The target is large ribosomal subunit protein bL12.

Target sequence: MATLTIDEIVEAIKNMSVLEVAELVKRLEEEFGVSAAAMVAAAPAAGAAAGAPAQAEEKTEFDVILKSPGKNKIQVIKVVREITGLGLKEAKELVDNAPKPIKEGVPKEEAEQIKKKLEEAGAEVELK

Starting minibinder sequence: MSPKLRRRIAAVIRALRNYLLARIGYLRYAGRSGEEERKYLEEIAFHLDMFEKRLKEAVAEAAQ

Predicted starting complex, target first:
Amino acid sequence: MATLTIDEIVEAIKNMSVLEVAELVKRLEEEFGVSAAAMVAAAPAAGAAAGAPAQAEEKTEFDVILKSPGKNKIQVIKVVREITGLGLKEAKELVDNAPKPIKEGVPKEEAEQIKKKLEEAGAEVELK
Amino acid sequence: MSPKLRRRIAAVIRALRNYLLARIGYLRYAGRSGEEERKYLEEIAFHLDMFEKRLKEAVAEAAQ
Repeated sequence: MATLTIDEIVEAIKNMSVLEVAELVKRLEEEFGVSAAAMVAAAPAAGAAAGAPAQAEEKTEFDVILKSPGKNKIQVIKVVREITGLGLKEAKELVDNAPKPIKEGVPKEEAEQIKKKLEEAGAEVELK
Repeated sequence: MSPKLRRRIAAVIRALRNYLLARIGYLRYAGRSGEEERKYLEEIAFHLDMFEKRLKEAVAEAAQ
């Protein structure tokens, strides 16, 4: 039985068709009992339809949303690069298009650390 | 499975879904070229990088 490295997995994903990737996402959601689409897409829709329901969210997992880079955009871009692993261009685009999620589904401790770093750089951050 | 590992796996699946959405966005763009095509490809690359990072985090968590 072949053991796949992370690099091999990433390369395989790159070579898959859109349809094949969609099937993989579906299979993984079924295997692990996780609905990635529902966790991200349904939260905004539920909020819009029923108001801001705090009870619908899992308290152990948080999304870190950059609401605004504030006055020191350059420092915020640097922090976003460190947190996300994005290149400079990609991090700049993410910051320029705020509000945007920076990290999704992280534990409270990690989310607070990320929020603190971004706020120290001057950013406005929301944990959701 | 530990709660931490479950969260890491959920993040992997979420990143893969976002990669899928970026690929679908590019398909909807299909037939245009130039600088707009480059923007779509950059979005795909971003989400693939996020998938790799979440996968590395999950593997590291599983190794504990």

All structures and binding effects here are model predictions, and experiments might show something different.

The model says that R7K with K56Y leaves the interface about as strong as in the starting design, which is the initial baseline. R7, on the binder's first helix, only grazes target E61, G105 and P107, and the lysine finds no lasting partner. On the second helix, Y56 rests against target I6 as K56 does. The pose shifts without a clear benefit, and neither mutation is kept.

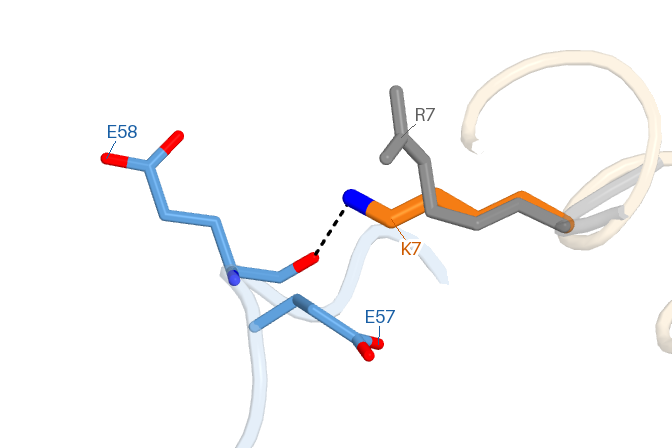
R7K near target E57 and E58, with the old binder overlaid on the new pose, the old side chain in gray, the new one in orange and target residues in blue. Only one of the repeated predictions is pictured each time, with dashes for its possible hydrogen bonds; the text counts only contacts that most of the models share.

Assuming the binder acquires M50Y, the complex is predicted to be more stable. M50, on the second helix, has no steady contact with the target. The tyrosine lies against target T84 and G85 and hydrogen-bonds to the backbone of I83 and T84. Its ring can cover the surface that a glycine leaves exposed while its hydroxyl reaches the main chain, which probably explains the gain. Binder F46 also picks up target G85, while binder L48 loses target I13. This mutant becomes the baseline.

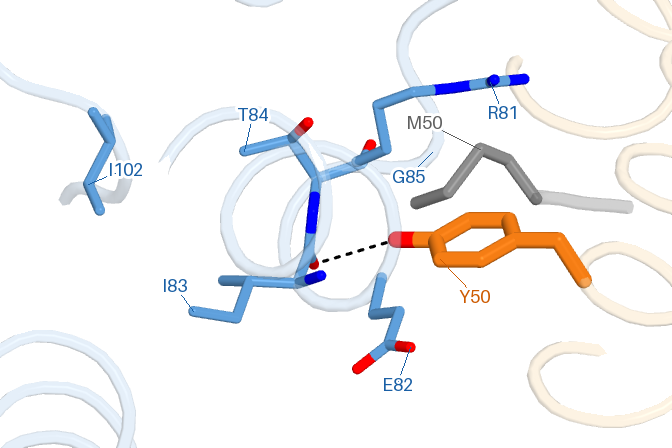
M50Y beside target R81, E82, I83, T84, G85 and I102.

Under F51R and L55F, predicted affinity falls steeply. Both positions face a hydrophobic patch in the starting structure, binder F51 against target I9, V10 and I13, and binder L55 against target I6 and I9. The mutant cannot be placed reliably, so its contacts are unknown. A buried charge or an oversized ring could be responsible, and both mutations are dropped.

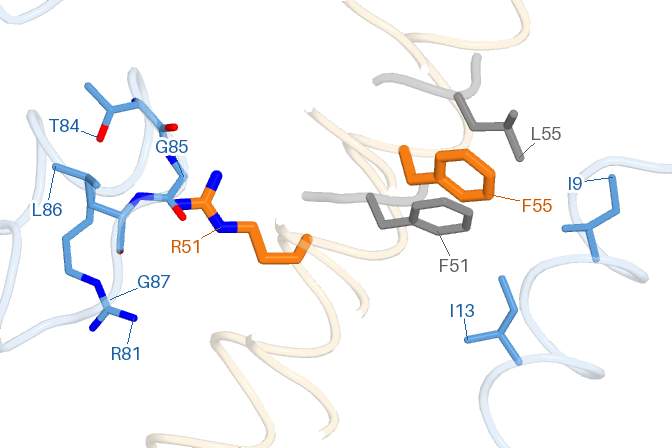
F51R and L55F overlaid on the earlier pose, with target I9, I13, R81 and T84 through G87.

The L48D mutant is predicted to bind far less tightly than the baseline. Binder L48, on the second helix, lies against target V10 and K14, and with aspartate there the model finds no dependable pose. The likely cause is a short, charged side chain that gives up hydrophobic contact and is costly to remove from water. The nearby lysine apparently does not compensate, and L48 stays.

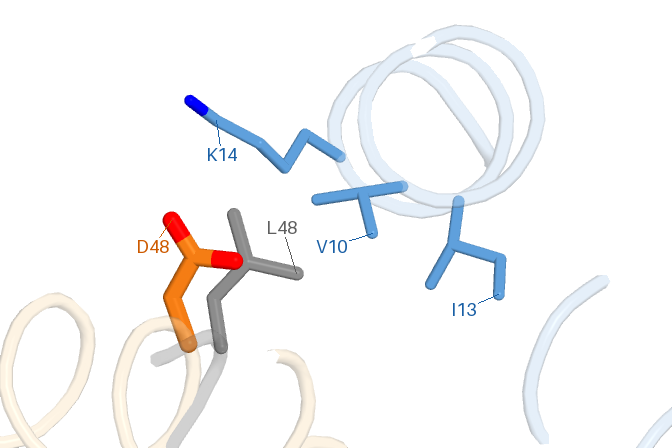
L48D with target V10, I13 and K14.

When R7K and E43D are introduced, the modelled complex is weaker. In the current baseline, binder R7 forms a salt bridge with target E61, which lysine preserves. Binder E43, on the second helix, pairs with target R81, but the shorter aspartate makes no steady contact. Binder R17 also loses target A36. The broken salt bridge makes E43D the likelier cause, though this pair cannot establish that. Neither mutation is carried forward.

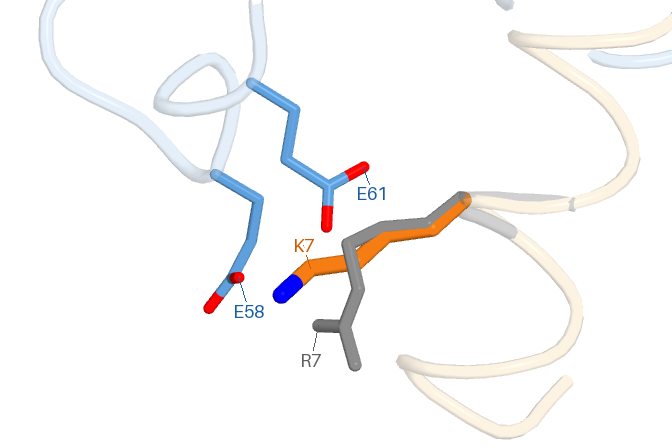
R7K near target E58 and E61, with the old binder overlaid on the new pose.

The model says that E43Q with F51L weakens the interface. Neutral Q43 gives up the salt bridge to target R81, and L51 reaches target I13 but no longer I9 or V10. The pose shifts, separating binder M1 from target F32, binder R17 from target A36, and binder N18 from the backbone of target G85. Lost charge and lost bulk may both contribute, and the baseline stands.

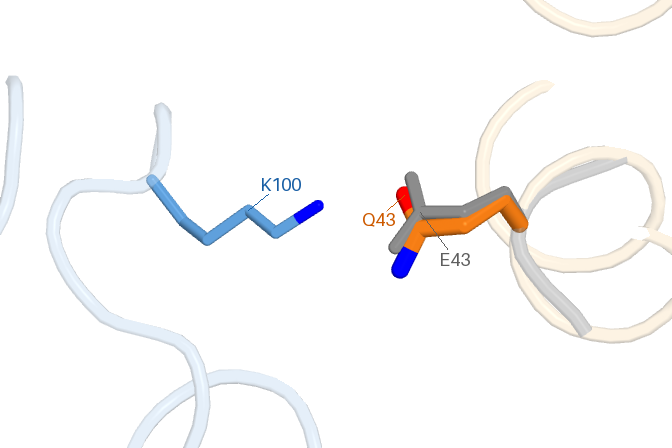
E43Q near target K100, with the old binder overlaid on the new pose.

Assuming the binder takes on I13R and E43Q, the complex is expected to be far less stable. Binder I13, on the first helix, sits among target L28, F32 and V34, an oily setting with little to offer arginine. E43Q again removes the charge that pairs with target R81. No trustworthy pose emerges, so these explanations rest on the baseline structure alone. The mutant is discarded.

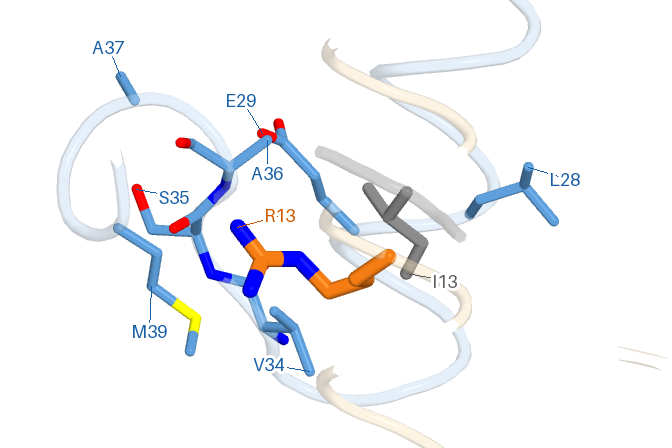
I13R overlaid on the earlier pose, with target residues including L28, E29, V34 and A36.

Under R17N and F46W, predicted affinity moves upward. On the first helix, R17 touches target A36 and A37, whereas the compact asparagine touches V25 and A36. On the second, tryptophan keeps the phenylalanine's contacts with target R81 and G85, though not E82. Binder Y50 now lies against target E82 in place of T84 and gains hydrogen bonds to the backbone of E82 and G85. The broader indole may help seat the tyrosine, but neither mutation is tested alone. Both enter the baseline.

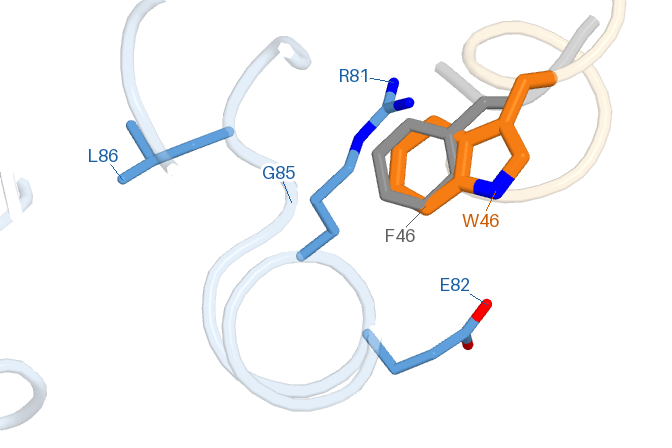
F46W with target R81, E82, G85 and L86.

The mutant carrying L16I and R23Y is computed to bind much less tightly than the baseline. Binder L16 nests among target I13, V21, L24 and V25, while binder R23 hydrogen-bonds to the backbone of target M16 and leans on V18. The model cannot settle on a pose for the mutant. Isoleucine's branching near the backbone may fit the pocket poorly, or tyrosine may fail to replace the arginine's hydrogen bond. Both first-helix positions stay as they are.

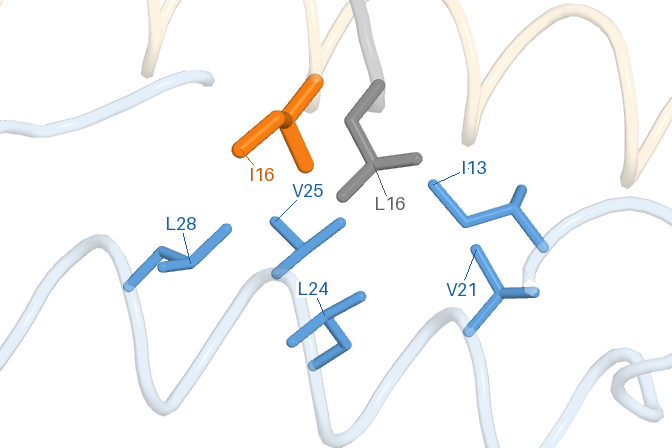
L16I overlaid on the earlier pose, among target I13, V21, L24, V25 and L28.

When H47T and Y50M are introduced, the predicted complex is far weaker. Binder H47 only brushes target R81 and G85 through G87, and threonine has no steady contact. Methionine at position 50 just skims target E82 and lacks the tyrosine's hydrogen bonds to the backbone of E82, I83 and G85. That is the most visible loss, although H47T may also matter. New contacts from binder N18 to target L86 and binder F51 to target I9 do not make up for it, and the pair is dropped.

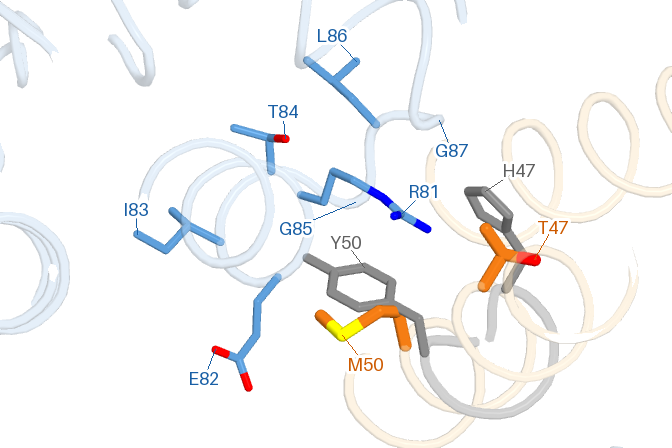
Y50M and H47T beside target residues R81 through G87.

The model says that E43D alone weakens the interface. Aspartate keeps the salt bridge to target R81 this time, but loses the glutamate's hydrogen bond to the backbone of target L88. Binder Y50 also loses its bond to target G85. Since the charge is unchanged, reach appears to matter at this position, and E43 stays.

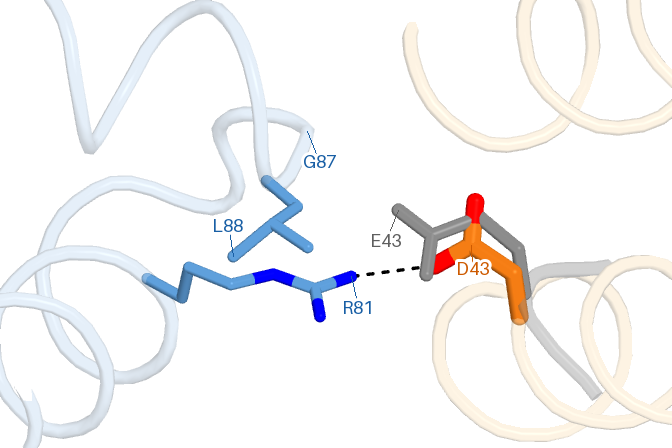
E43D with target R81, G87 and L88.

Assuming the binder acquires I13V and K39Y, the complex is predicted to be more stable. Valine keeps binder position 13 hydrophobic, holding target L28 and V34 while trading F32 for A36. On the second helix, K39 has no regular partner, whereas tyrosine lies against target L88 and K89. A ring suits leucine and the long carbon chain of lysine, so this added surface plausibly helps, though its share cannot be separated from the valine's. Both mutations join the baseline.

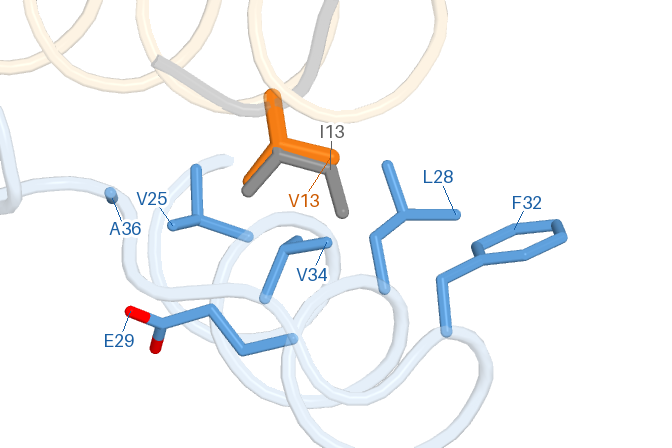
I13V among target V25, L28, E29, F32, V34 and A36.

Under Y50M alone, computed affinity drops sharply. Binder Y50 covers target E82 and G85 and hydrogen-bonds to their backbone, and methionine keeps none of this. Binder N18 loses its bond to target G85 as well. The reversal agrees with the earlier gain from M50Y and ties the effect to tyrosine, without separating ring from hydroxyl. Y50 stays.

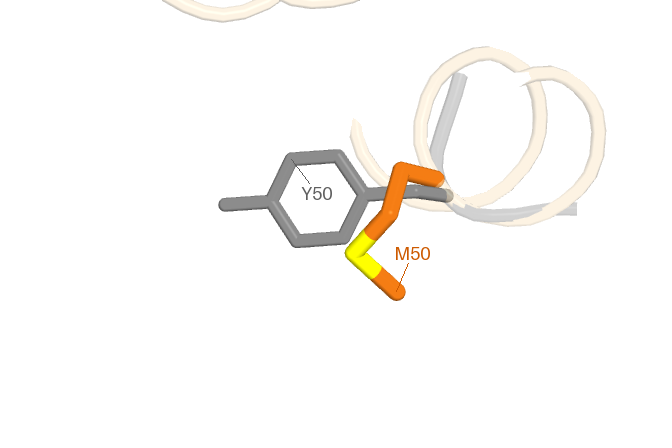
Y50M with the old binder overlaid on the new pose and no target residue near enough to draw.

The Y19F mutant is predicted to bind about as tightly as the baseline. Either ring at this first-helix position rests on target I13 and V21, suggesting that the hydroxyl adds little against these hydrophobic side chains. With no clear gain, the baseline keeps Y19.

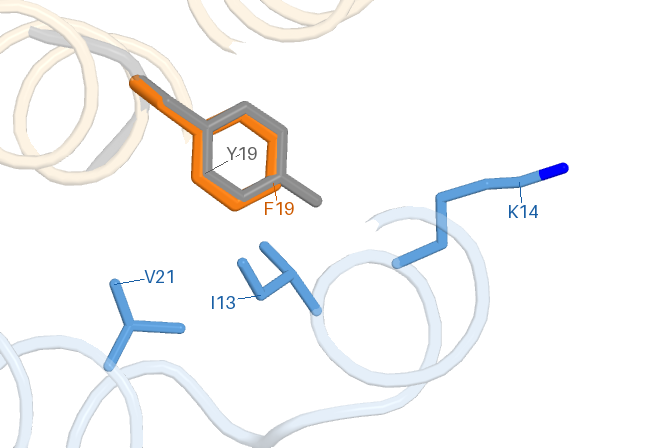
Y19F with target I13, K14 and V21.

When A10Q and F51S are introduced, the modelled complex is much weaker. Binder A10 sits against target V34, where glutamine may be too large. Binder F51 covers target V10 and I13, which a small polar serine is unlikely to do. The mutant has no reliable pose in which to check either idea and is discarded. Every mutant that replaces F51 fares worse, but each carries another mutation too.

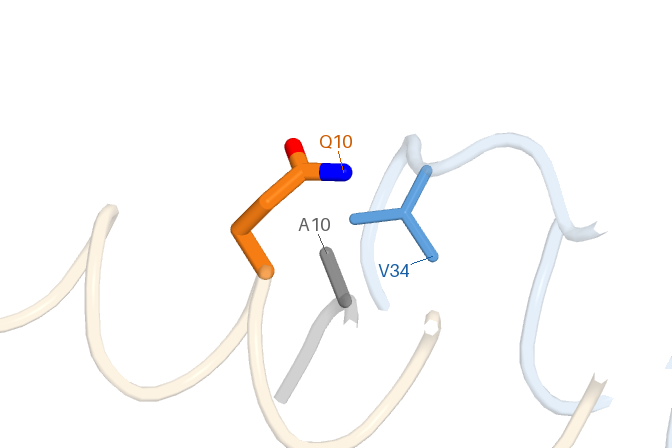
A10Q overlaid on the earlier pose, next to target V34.

The model says that R7Y with E52K weakens the interface. Binder R7 touches target P107, while Y7 hydrogen-bonds to target K103 and lies against E110. Binder E52 sits near the like charge of target D7, and lysine turns that into a salt bridge while retaining contact with target V10. Binder K53 also gains a salt bridge with target E82. These contacts look favorable and do not explain the result. Neither mutation is kept.

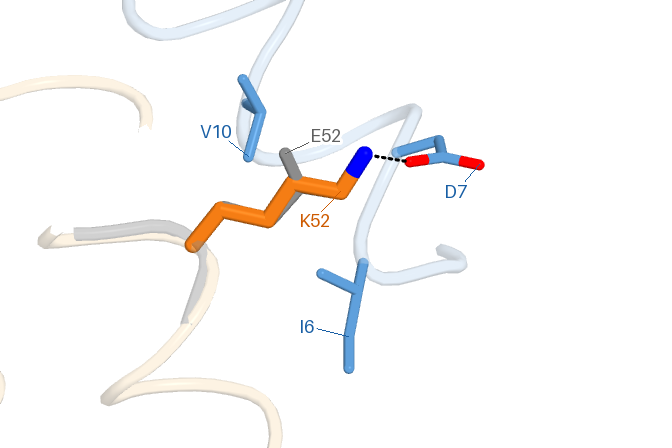
E52K with target I6, D7 and V10.

Assuming the binder takes on H47T alone, the complex is expected to be far less stable. The histidine lightly touches target R81, G85, L86 and G87, and threonine only grazes G85. Such faint contacts hardly account for so large a change. Binder Y50 does lose its hydrogen bond to the backbone of target E82, so H47 may help position the tyrosine one helical turn away. The earlier loss from H47T with Y50M therefore need not come from Y50M alone. H47 stays.

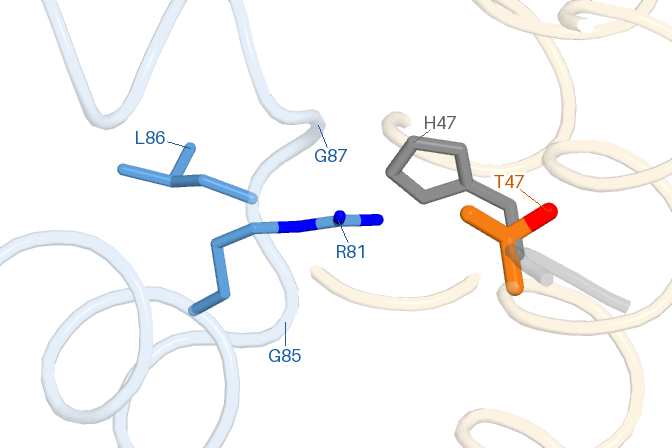
H47T with target R81, G85, L86 and G87.

Under I24L, predicted affinity hardly moves. Isoleucine and leucine both touch target V18 from the binder's first helix, and this contact seems to tolerate either branching pattern. The baseline retains I24.

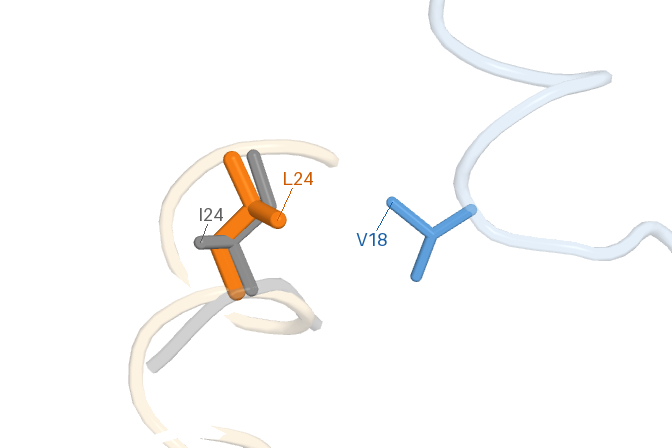
I24L next to target V18.

The mutant carrying Y19T and R54H is predicted to bind far less tightly than the baseline. Threonine loses the ring's contact with target I13 and scarcely reaches V21. Binder R54 only skims target E82, and histidine has no steady partner. Binder R23 gains a hydrogen bond to the backbone of target I13, but binder R7 leaves target P107, binder L27 leaves target V18, and binder Y50 loses its bond to target E82. Given that Y19F is tolerated, the missing ring is a plausible cause, though R54H cannot be excluded. Both are dropped.

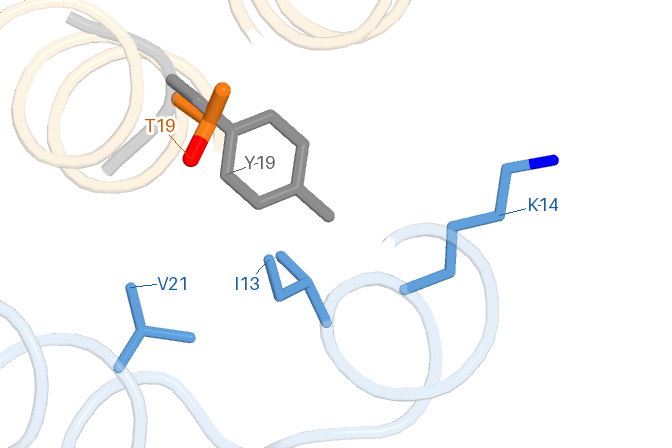
Y19T with target I13, K14 and V21.

The best design overall carries I13V, R17N, K39Y, F46W and M50Y. It is predicted to bind far better than the starting design, and its interface is modelled with confidence.

Final sequence: MSPKLRRRIAAVVRALNNYLLARIGYLRYAGRSGEEERYYLEEIAWHLDYFEKRLKEAVAEAAQ

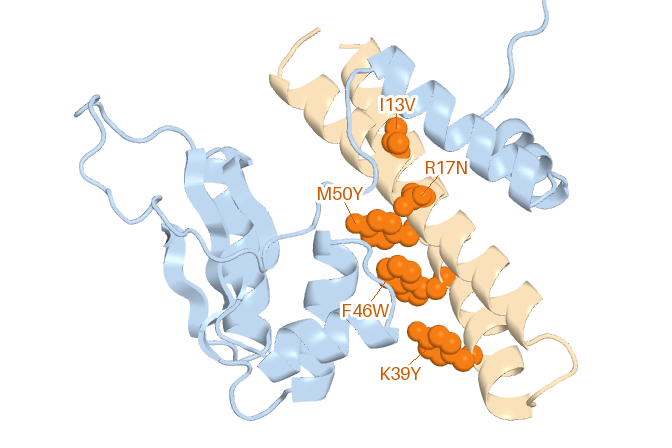
The final complex, with the target in pale blue, the binder in pale orange and the side chains that differ from the start as orange spheres.

The predictions favor a binder that covers the target's hydrophobic N-terminal region while also holding the stretch from target R81 to K89. On the binder's first helix, this means a modest hydrophobic side chain at 13 against target L28 and V34, leucine at 16 among target I13, V21, L24 and V25, and an aromatic ring at 19, with or without a hydroxyl. Position 24 accepts isoleucine or leucine. On the second helix, binder L48, F51 and L55 continue the nonpolar face over target I6, I9, V10 and I13, although only L48 is tested alone.

Against target R81 to K89, the clearest preferences are tyrosine at binder position 50 to reach the backbone, histidine at 47 beside it, and glutamate at 43, long enough to engage both target R81 and L88. Binder W46 and Y39 add aromatic surface here, with predicted gains that come jointly with N17 and V13, respectively. The predictions argue against putting charged or small polar residues into the hydrophobic face, shortening binder E43, or replacing binder Y50 with methionine. They also caution against treating a faint contact as dispensable, or a new salt bridge as a sure gain.